# Nanobody variants against serine/threonine-protein phosphatase 1

Our target was serine/threonine-protein phosphatase 1 from Chlorobiaceae.

Target sequence: MTTDNPPIQAQQRIIAIGDIHGCPHTLDALLRKISPQQEDLLVFLGDYIDRGPSTRETIDRLIELRDTMQCCFIMGNHEQMLIDSLERADPSVWLDNGGTATLASYNLEDPSQIPARHLDFIRSCSYFHETPEFIFVHGGLDPEMTVRDNLAFLQPQAYCWMRRHLEPQFLQQSSKRWEKTVVCAHTPTEEVILHERLISIDTGCVYTNRIGLGKLTAVVLPERHILQEKNLDIESA

Starting nanobody, numbered sequentially like the target: QLQLVESGGGLVQAGGSMRLSCAASRNSDYIPDGWHRQAPGKQRELVAKISDDGAYYADSVKGRFTISRDNTKNTVYLQMNSLKVEDTAVYYCAAFDIRGGDEYWGQGTQVTVSS

Here is the predicted structure of the unmutated complex.
């Protein structure tokens, strides 16, 4: 609260950013368009690693942002797959889903040799972040349960993978039981989804060879303003 | 080849009770965790879901239905008490496929509640 200034209170601006997938130059360019202020909250929606060319540099950049700005880092399904691979000593699922690009960026063959500073960052990600108006998750929530019931009854890993909310019956009829807006990513679409109760902003940054994709998207909240940057890390074919 | 097999449906008088069960027929990578139903002319709706942290119930069945599971048999149950004509529906077992982000569905079992 201000103490000596006029009574006008600033609303905290929140900036949510979709799947980066190892594309740090695209992230940097998007951040320049956003011009974030010190009082802003940056919410990164997960999937920082895998598929793209520069996971190591991406994690370095995100750690730098954590140390200089107000940030929240959401757990993506790719981060969860890496963690599961380490805990089970079996990386096969992760490698089949783009983990080889992550290893290549570290010049490693064994994910247990990823620097501890980077593994600690990945393990520190949260499955959700909640404000009065919004909840931020990587994949989504079950549209047939309230947000509160999702948090009470679903295992958090489900939030990383959820796609049920994108079924036509839940998009076309606005039949979601959510009492606040879910902001998510995970499922690439050519156009963002901006509905009263659903904001979905994965525009397929890493997929530069798919028509309509190949963009990194941020949404500025509460205004719901979209900013995008075409991929600058991968040459289009 | 996951198949979810429901059993226990049939005809019951209003006020009566019935127990449904559902088991995976093969490979238990996906454990059944929920029940949905579809009444004639209506969309499929969630009835109950269970996790390690507790159970969820739709408002229309809360207090009358109980979901439970037997982890040694990879089986989920729905105990339905104080049945009403409005509970008449095809009941479907579900298992959430985490990595697909979707549900696997059983074939359904008919429950008919007569007055």

Every structure and binding effect here was predicted, and none was measured.

## CDR2 at the target's Phe153

Our first mutant carried Ser51→Tyr, and it was predicted to bind far worse than the starting design, our initial template. The binder's Ser51 had made a hydrogen bond to the backbone of the target's Phe153. With tyrosine, no reliable pose emerged, perhaps because so large a ring could not fit where the small hydroxyl had sat.

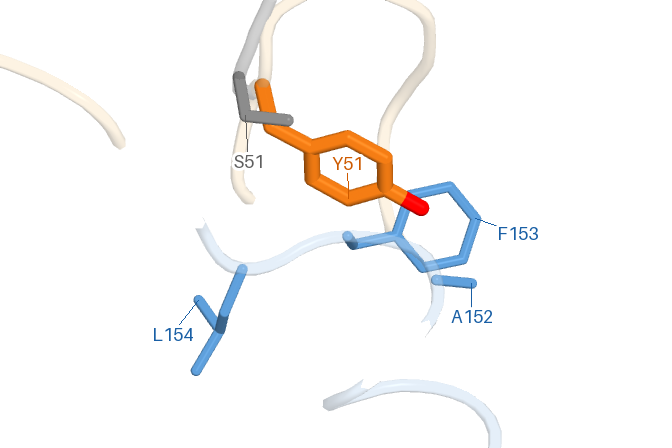
Ser51→Tyr laid onto the template's pose, with the old side chain gray, the new one orange, and the target's Ala152, Phe153 and Leu154 blue. The close-ups each come from a single predicted structure, whose polar contacts are dashed; only those that persist from model to model count as bonds in the text.

## CDR3 near the target's Arg163 and Arg164

With Gly101→Ser in place, predicted binding fell. The glycine had been hydrogen-bonded, backbone to backbone, to the target's Arg163 and Arg164, whereas serine only grazed the target's Trp161. The pose shifted, and the binder's Lys49, Phe96 and Arg99 each lost a packing contact.

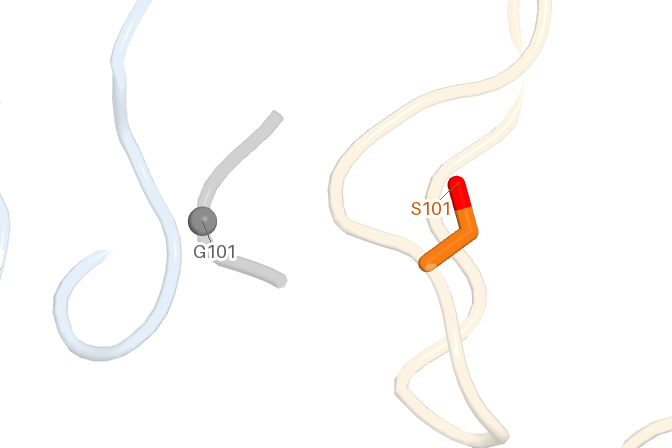
Gly101→Ser, with the old binder laid onto the new pose and no target residue near enough to draw.

Once Gly101→Phe was in the sequence, computed affinity was lower. The ring rested against the target's Gln157 and Trp161, and polar contacts appeared elsewhere, but glycine's backbone bonds were gone, along with some packing by the binder's Lys49, Phe96 and Ile98. Glycine can adopt backbone angles that other residues resist, and this loop may have needed them. The template stayed as it was.

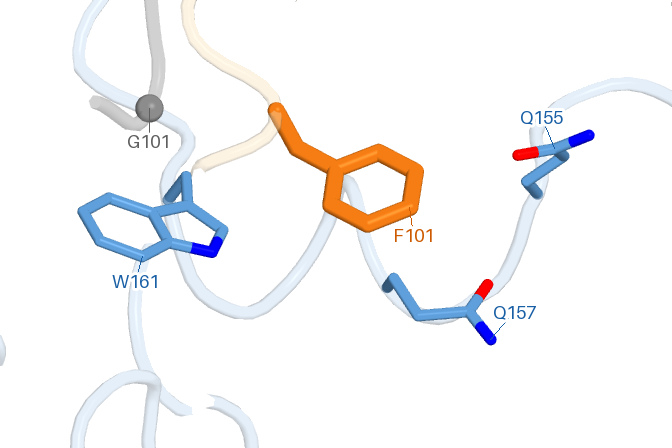
Gly101→Phe, with the old binder laid onto the new pose beside the target's Gln155, Gln157 and Trp161.

## CDR2 across the target's Met145

Next came Tyr56→Gly, a large setback for predicted binding. The binder's tyrosine had lain across the target's Met145, Asp149 and Phe153. Aromatic rings pair well with methionine and phenylalanine, and glycine offered nothing to cover them. The mutant could not be placed with confidence.

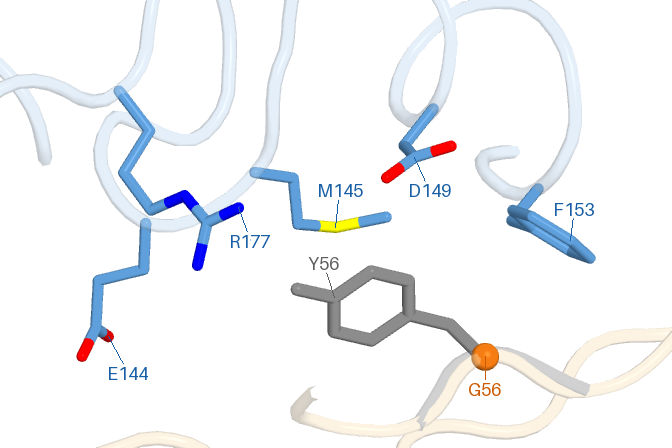
Tyr56→Gly laid onto the template's pose, among the target's Glu144, Met145, Asp149, Phe153 and Arg177.

Tyr56→Ile made the nanobody a far worse binder in the predictions, again without a trustworthy pose. Isoleucine is hydrophobic, so greasiness alone was apparently not enough. This patch probably called for the reach and flat face of the ring, and the template kept its tyrosine.

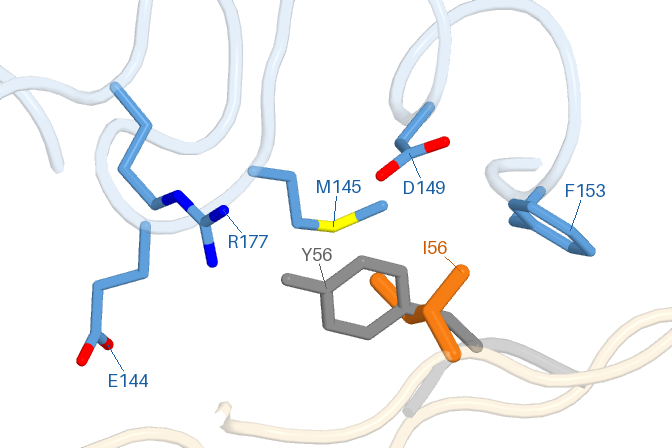
Tyr56→Ile among the target's Glu144, Met145, Asp149, Phe153 and Arg177.

## Around the target's Trp161 and Phe153

With Ile98→Val in CDR3, modelled binding rose. Isoleucine had leaned on the target's Trp161. Valine, one carbon smaller, nestled against the target's Gln157 and Ala158 and made a backbone hydrogen bond to that tryptophan.

Its neighbours changed partners too. The binder's Phe96 traded the target's Met162 for Trp161, and the binder's Arg99 left the target's Val93 and Trp161 for Arg88. The smaller side chain may have let the loop seat itself better along the helix. This mutant became the template.

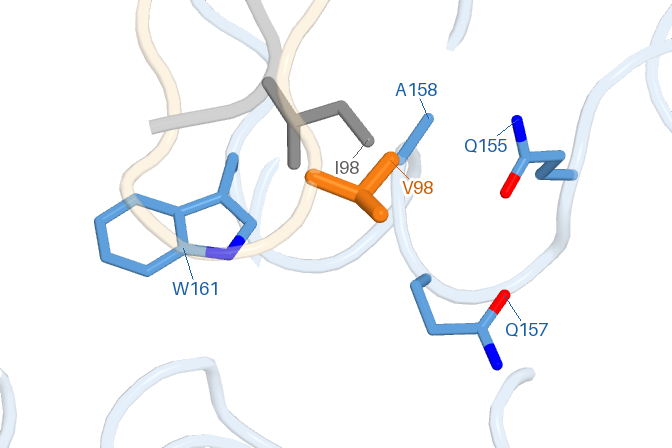
Ile98→Val beside the target's Gln155, Gln157, Ala158 and Trp161.

Once Phe96→Ile was introduced, expected affinity was far lower. The ring had pressed against the target's Ala158 and Trp161, while isoleucine merely brushed Gln155 and Ala158. The binder's Val98 also lost both its packing and its hydrogen bond, suggesting that the ring had supported this whole stretch of loop.

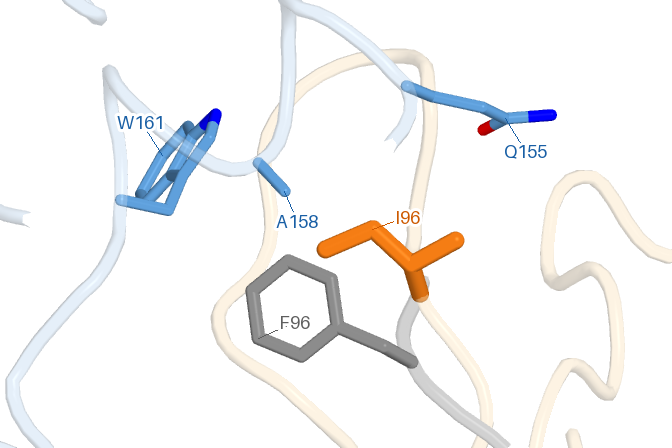
Phe96→Ile beside the target's Gln155, Ala158 and Trp161.

Back in CDR2, Ser51→Val was a predicted setback. Valine still met the target's Phe153, but it had no hydroxyl to bond to the backbone, and the binder's Arg99 lost its contact with the target's Arg88. Taken with the tyrosine mutant, this pointed to a need for something small and polar at position 51.

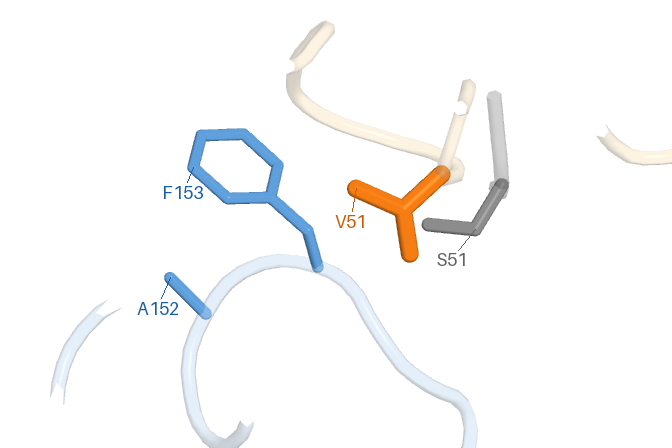
Ser51→Val next to the target's Ala152 and Phe153.

Val98→Gly made computed binding far worse. The backbone hydrogen bond to the target's Trp161 survived, but the packing against Gln157 and Ala158 went with the side chain. So smaller was not simply better: valine seemed to fill a space that glycine left empty and isoleucine fitted less well. Val98 stayed in the template.

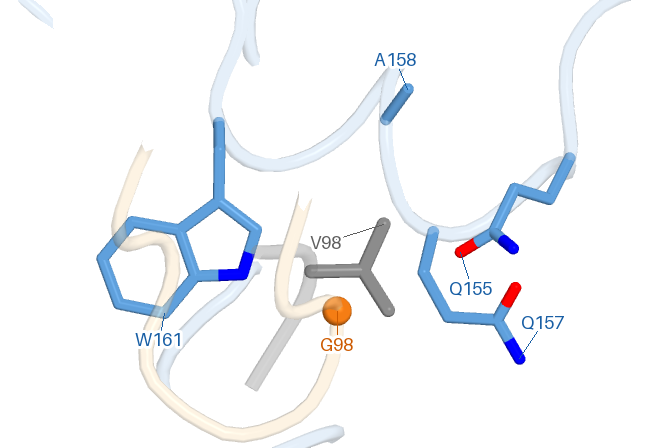
Val98→Gly beside the target's Gln155, Gln157, Ala158 and Trp161.

## CDR3's arginine partners and the Met145 patch

With Arg99→Lys in place, predicted binding fell sharply, and no dependable pose remained. The binder's arginine had lain against the target's Arg88 despite their like charges. The flat guanidinium groups of two arginines can stack in a way that lysine's amine cannot, although that explanation was only a possibility here.

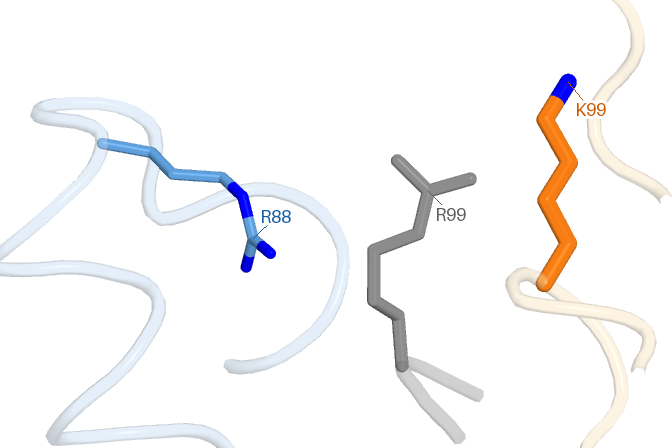
Arg99→Lys laid onto the template's pose, next to the target's Arg88.

Once Glu103→Asp was in the sequence, modelled affinity was far lower. In this template the glutamate had only skimmed the target's Arg164, yet shortening it by one carbon left the pose uncertain. The contacts did not explain so large an effect.

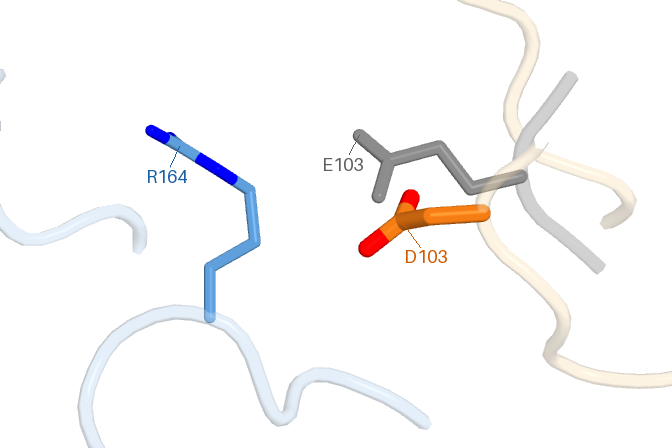
Glu103→Asp near the target's Arg164.

Tyr56→Asn, in CDR2, amounted to a large predicted setback, with no convincing pose. Asparagine can form hydrogen bonds, but it was presumably too short to span the target's Met145, Asp149 and Phe153 as tyrosine had. Like glycine and isoleucine, it lacked the ring.

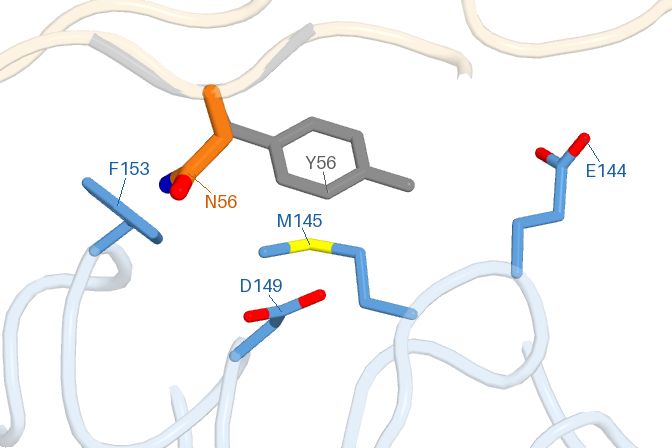
Tyr56→Asn laid onto the template's pose, among the target's Glu144, Met145, Asp149 and Phe153.

Gly101→Glu left the nanobody predicted to bind far worse, and its placement was unresolved. By now the glycine made only glancing contact with the target's Trp161, so lost contacts were an unlikely cause. As with serine and phenylalanine, adding a side chain may have disturbed the loop's shape.

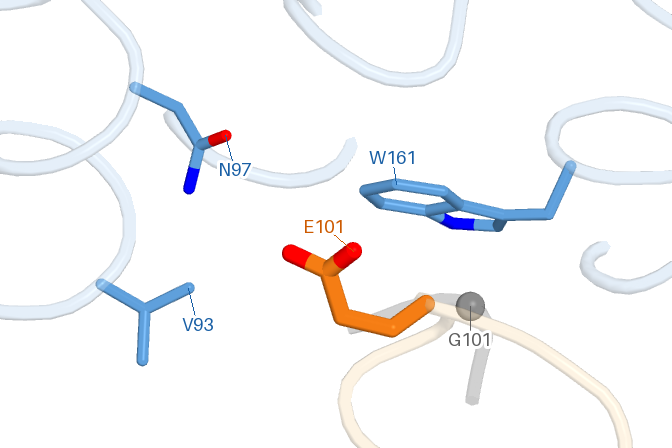
Gly101→Glu near the target's Val93, Asn97 and Trp161.

With Glu103→Val, computed binding dropped steeply, and no pose could be trusted. Glutamate's faint contact with the target's Arg164 again explained little. Since neither a shorter acid nor a hydrophobic residue could stand in, it may have helped to organize CDR3 itself. None of these mutations entered the template.

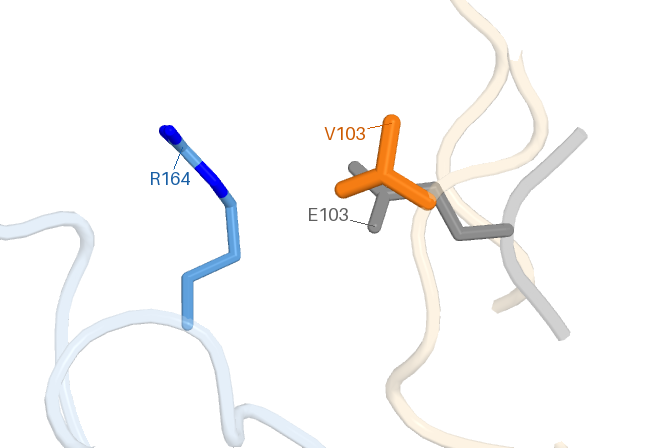
Glu103→Val near the target's Arg164.

## CDR2 along the target's Leu151 to Leu154

Once Asp53→Arg was in the sequence, predicted affinity was higher. Aspartate had hardly reached the target's Ala152. Arginine hydrogen-bonded to the backbone of the target's Leu151 and Leu154 and lay against Phe153.

A long hydrogen-bond donor suits exposed backbone carbonyls, and that gain probably outweighed a new like-charge approach between the binder's Lys49 and the target's Arg164. The template now carried Arg53 as well as Val98.

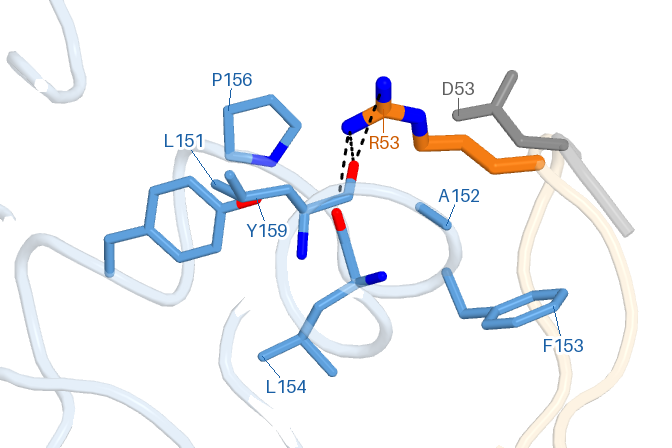
Asp53→Arg beside the target's Leu151, Ala152, Phe153, Leu154 and Pro156.

## CDR3 at the target's Val93

Gly100→Thr was a predicted improvement. Glycine had made only marginal contact with the target's Val93 and Trp161, whereas threonine settled against Val93, plausibly through its methyl group. Notice that this glycine accepted a side chain, although its neighbour at 101 had tolerated none of those tried. The mutation was carried forward.

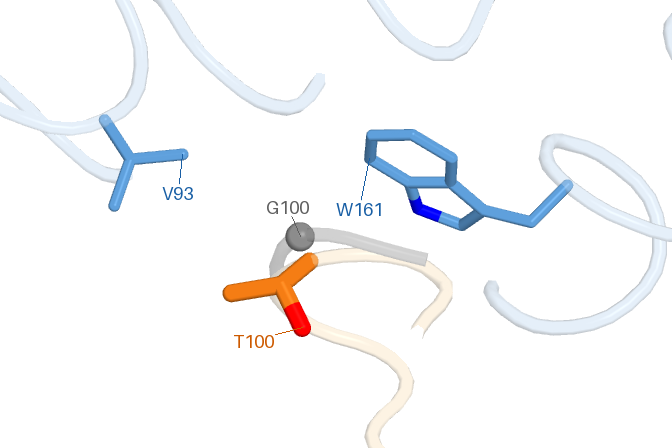
Gly100→Thr beside the target's Val93 and Trp161.

## The whole interface

The best design overall combined Asp53→Arg, Ile98→Val and Gly100→Thr. It was predicted to bind far better than the start, with a confidently modelled interface.

Final nanobody: QLQLVESGGGLVQAGGSMRLSCAASRNSDYIPDGWHRQAPGKQRELVAKISDRGAYYADSVKGRFTISRDNTKNTVYLQMNSLKVEDTAVYYCAAFDVRTGDEYWGQGTQVTVSS

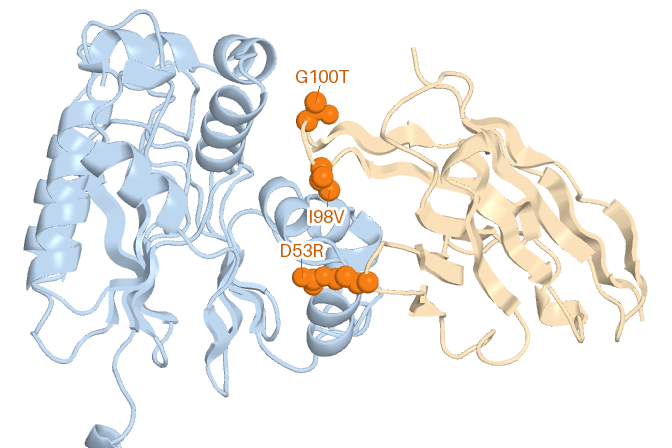
The final complex, with the target pale blue, the binder pale orange, and the binder's Arg53, Val98 and Thr100 side chains as orange spheres.

So what did this target want? In the binder's CDR2, the predictions favored an aromatic ring at 56 over the target's Met145 and Phe153, with a small hydroxyl at 51 and a long donor at 53 to engage the target's backbone. In CDR3, they favored an aromatic at 96 and a compact branched residue at 98 against the target's Gln157–Trp161 helix, along with arginine at 99 and threonine at 100.

Other contacts in the final model went untested by mutation. These included salt bridges from the binder's Lys49 and Asp59 to the target's Asp142 and Arg177, respectively, and the binder's Leu46 against the target's Glu144 and Met145.

The predictions argued against losing either ring, enlarging position 51, stripping the side chain from 98 or adding one at 101. They also favored leaving the binder's Arg99 and Glu103 alone, since even replacements of the same charge carried a large predicted cost.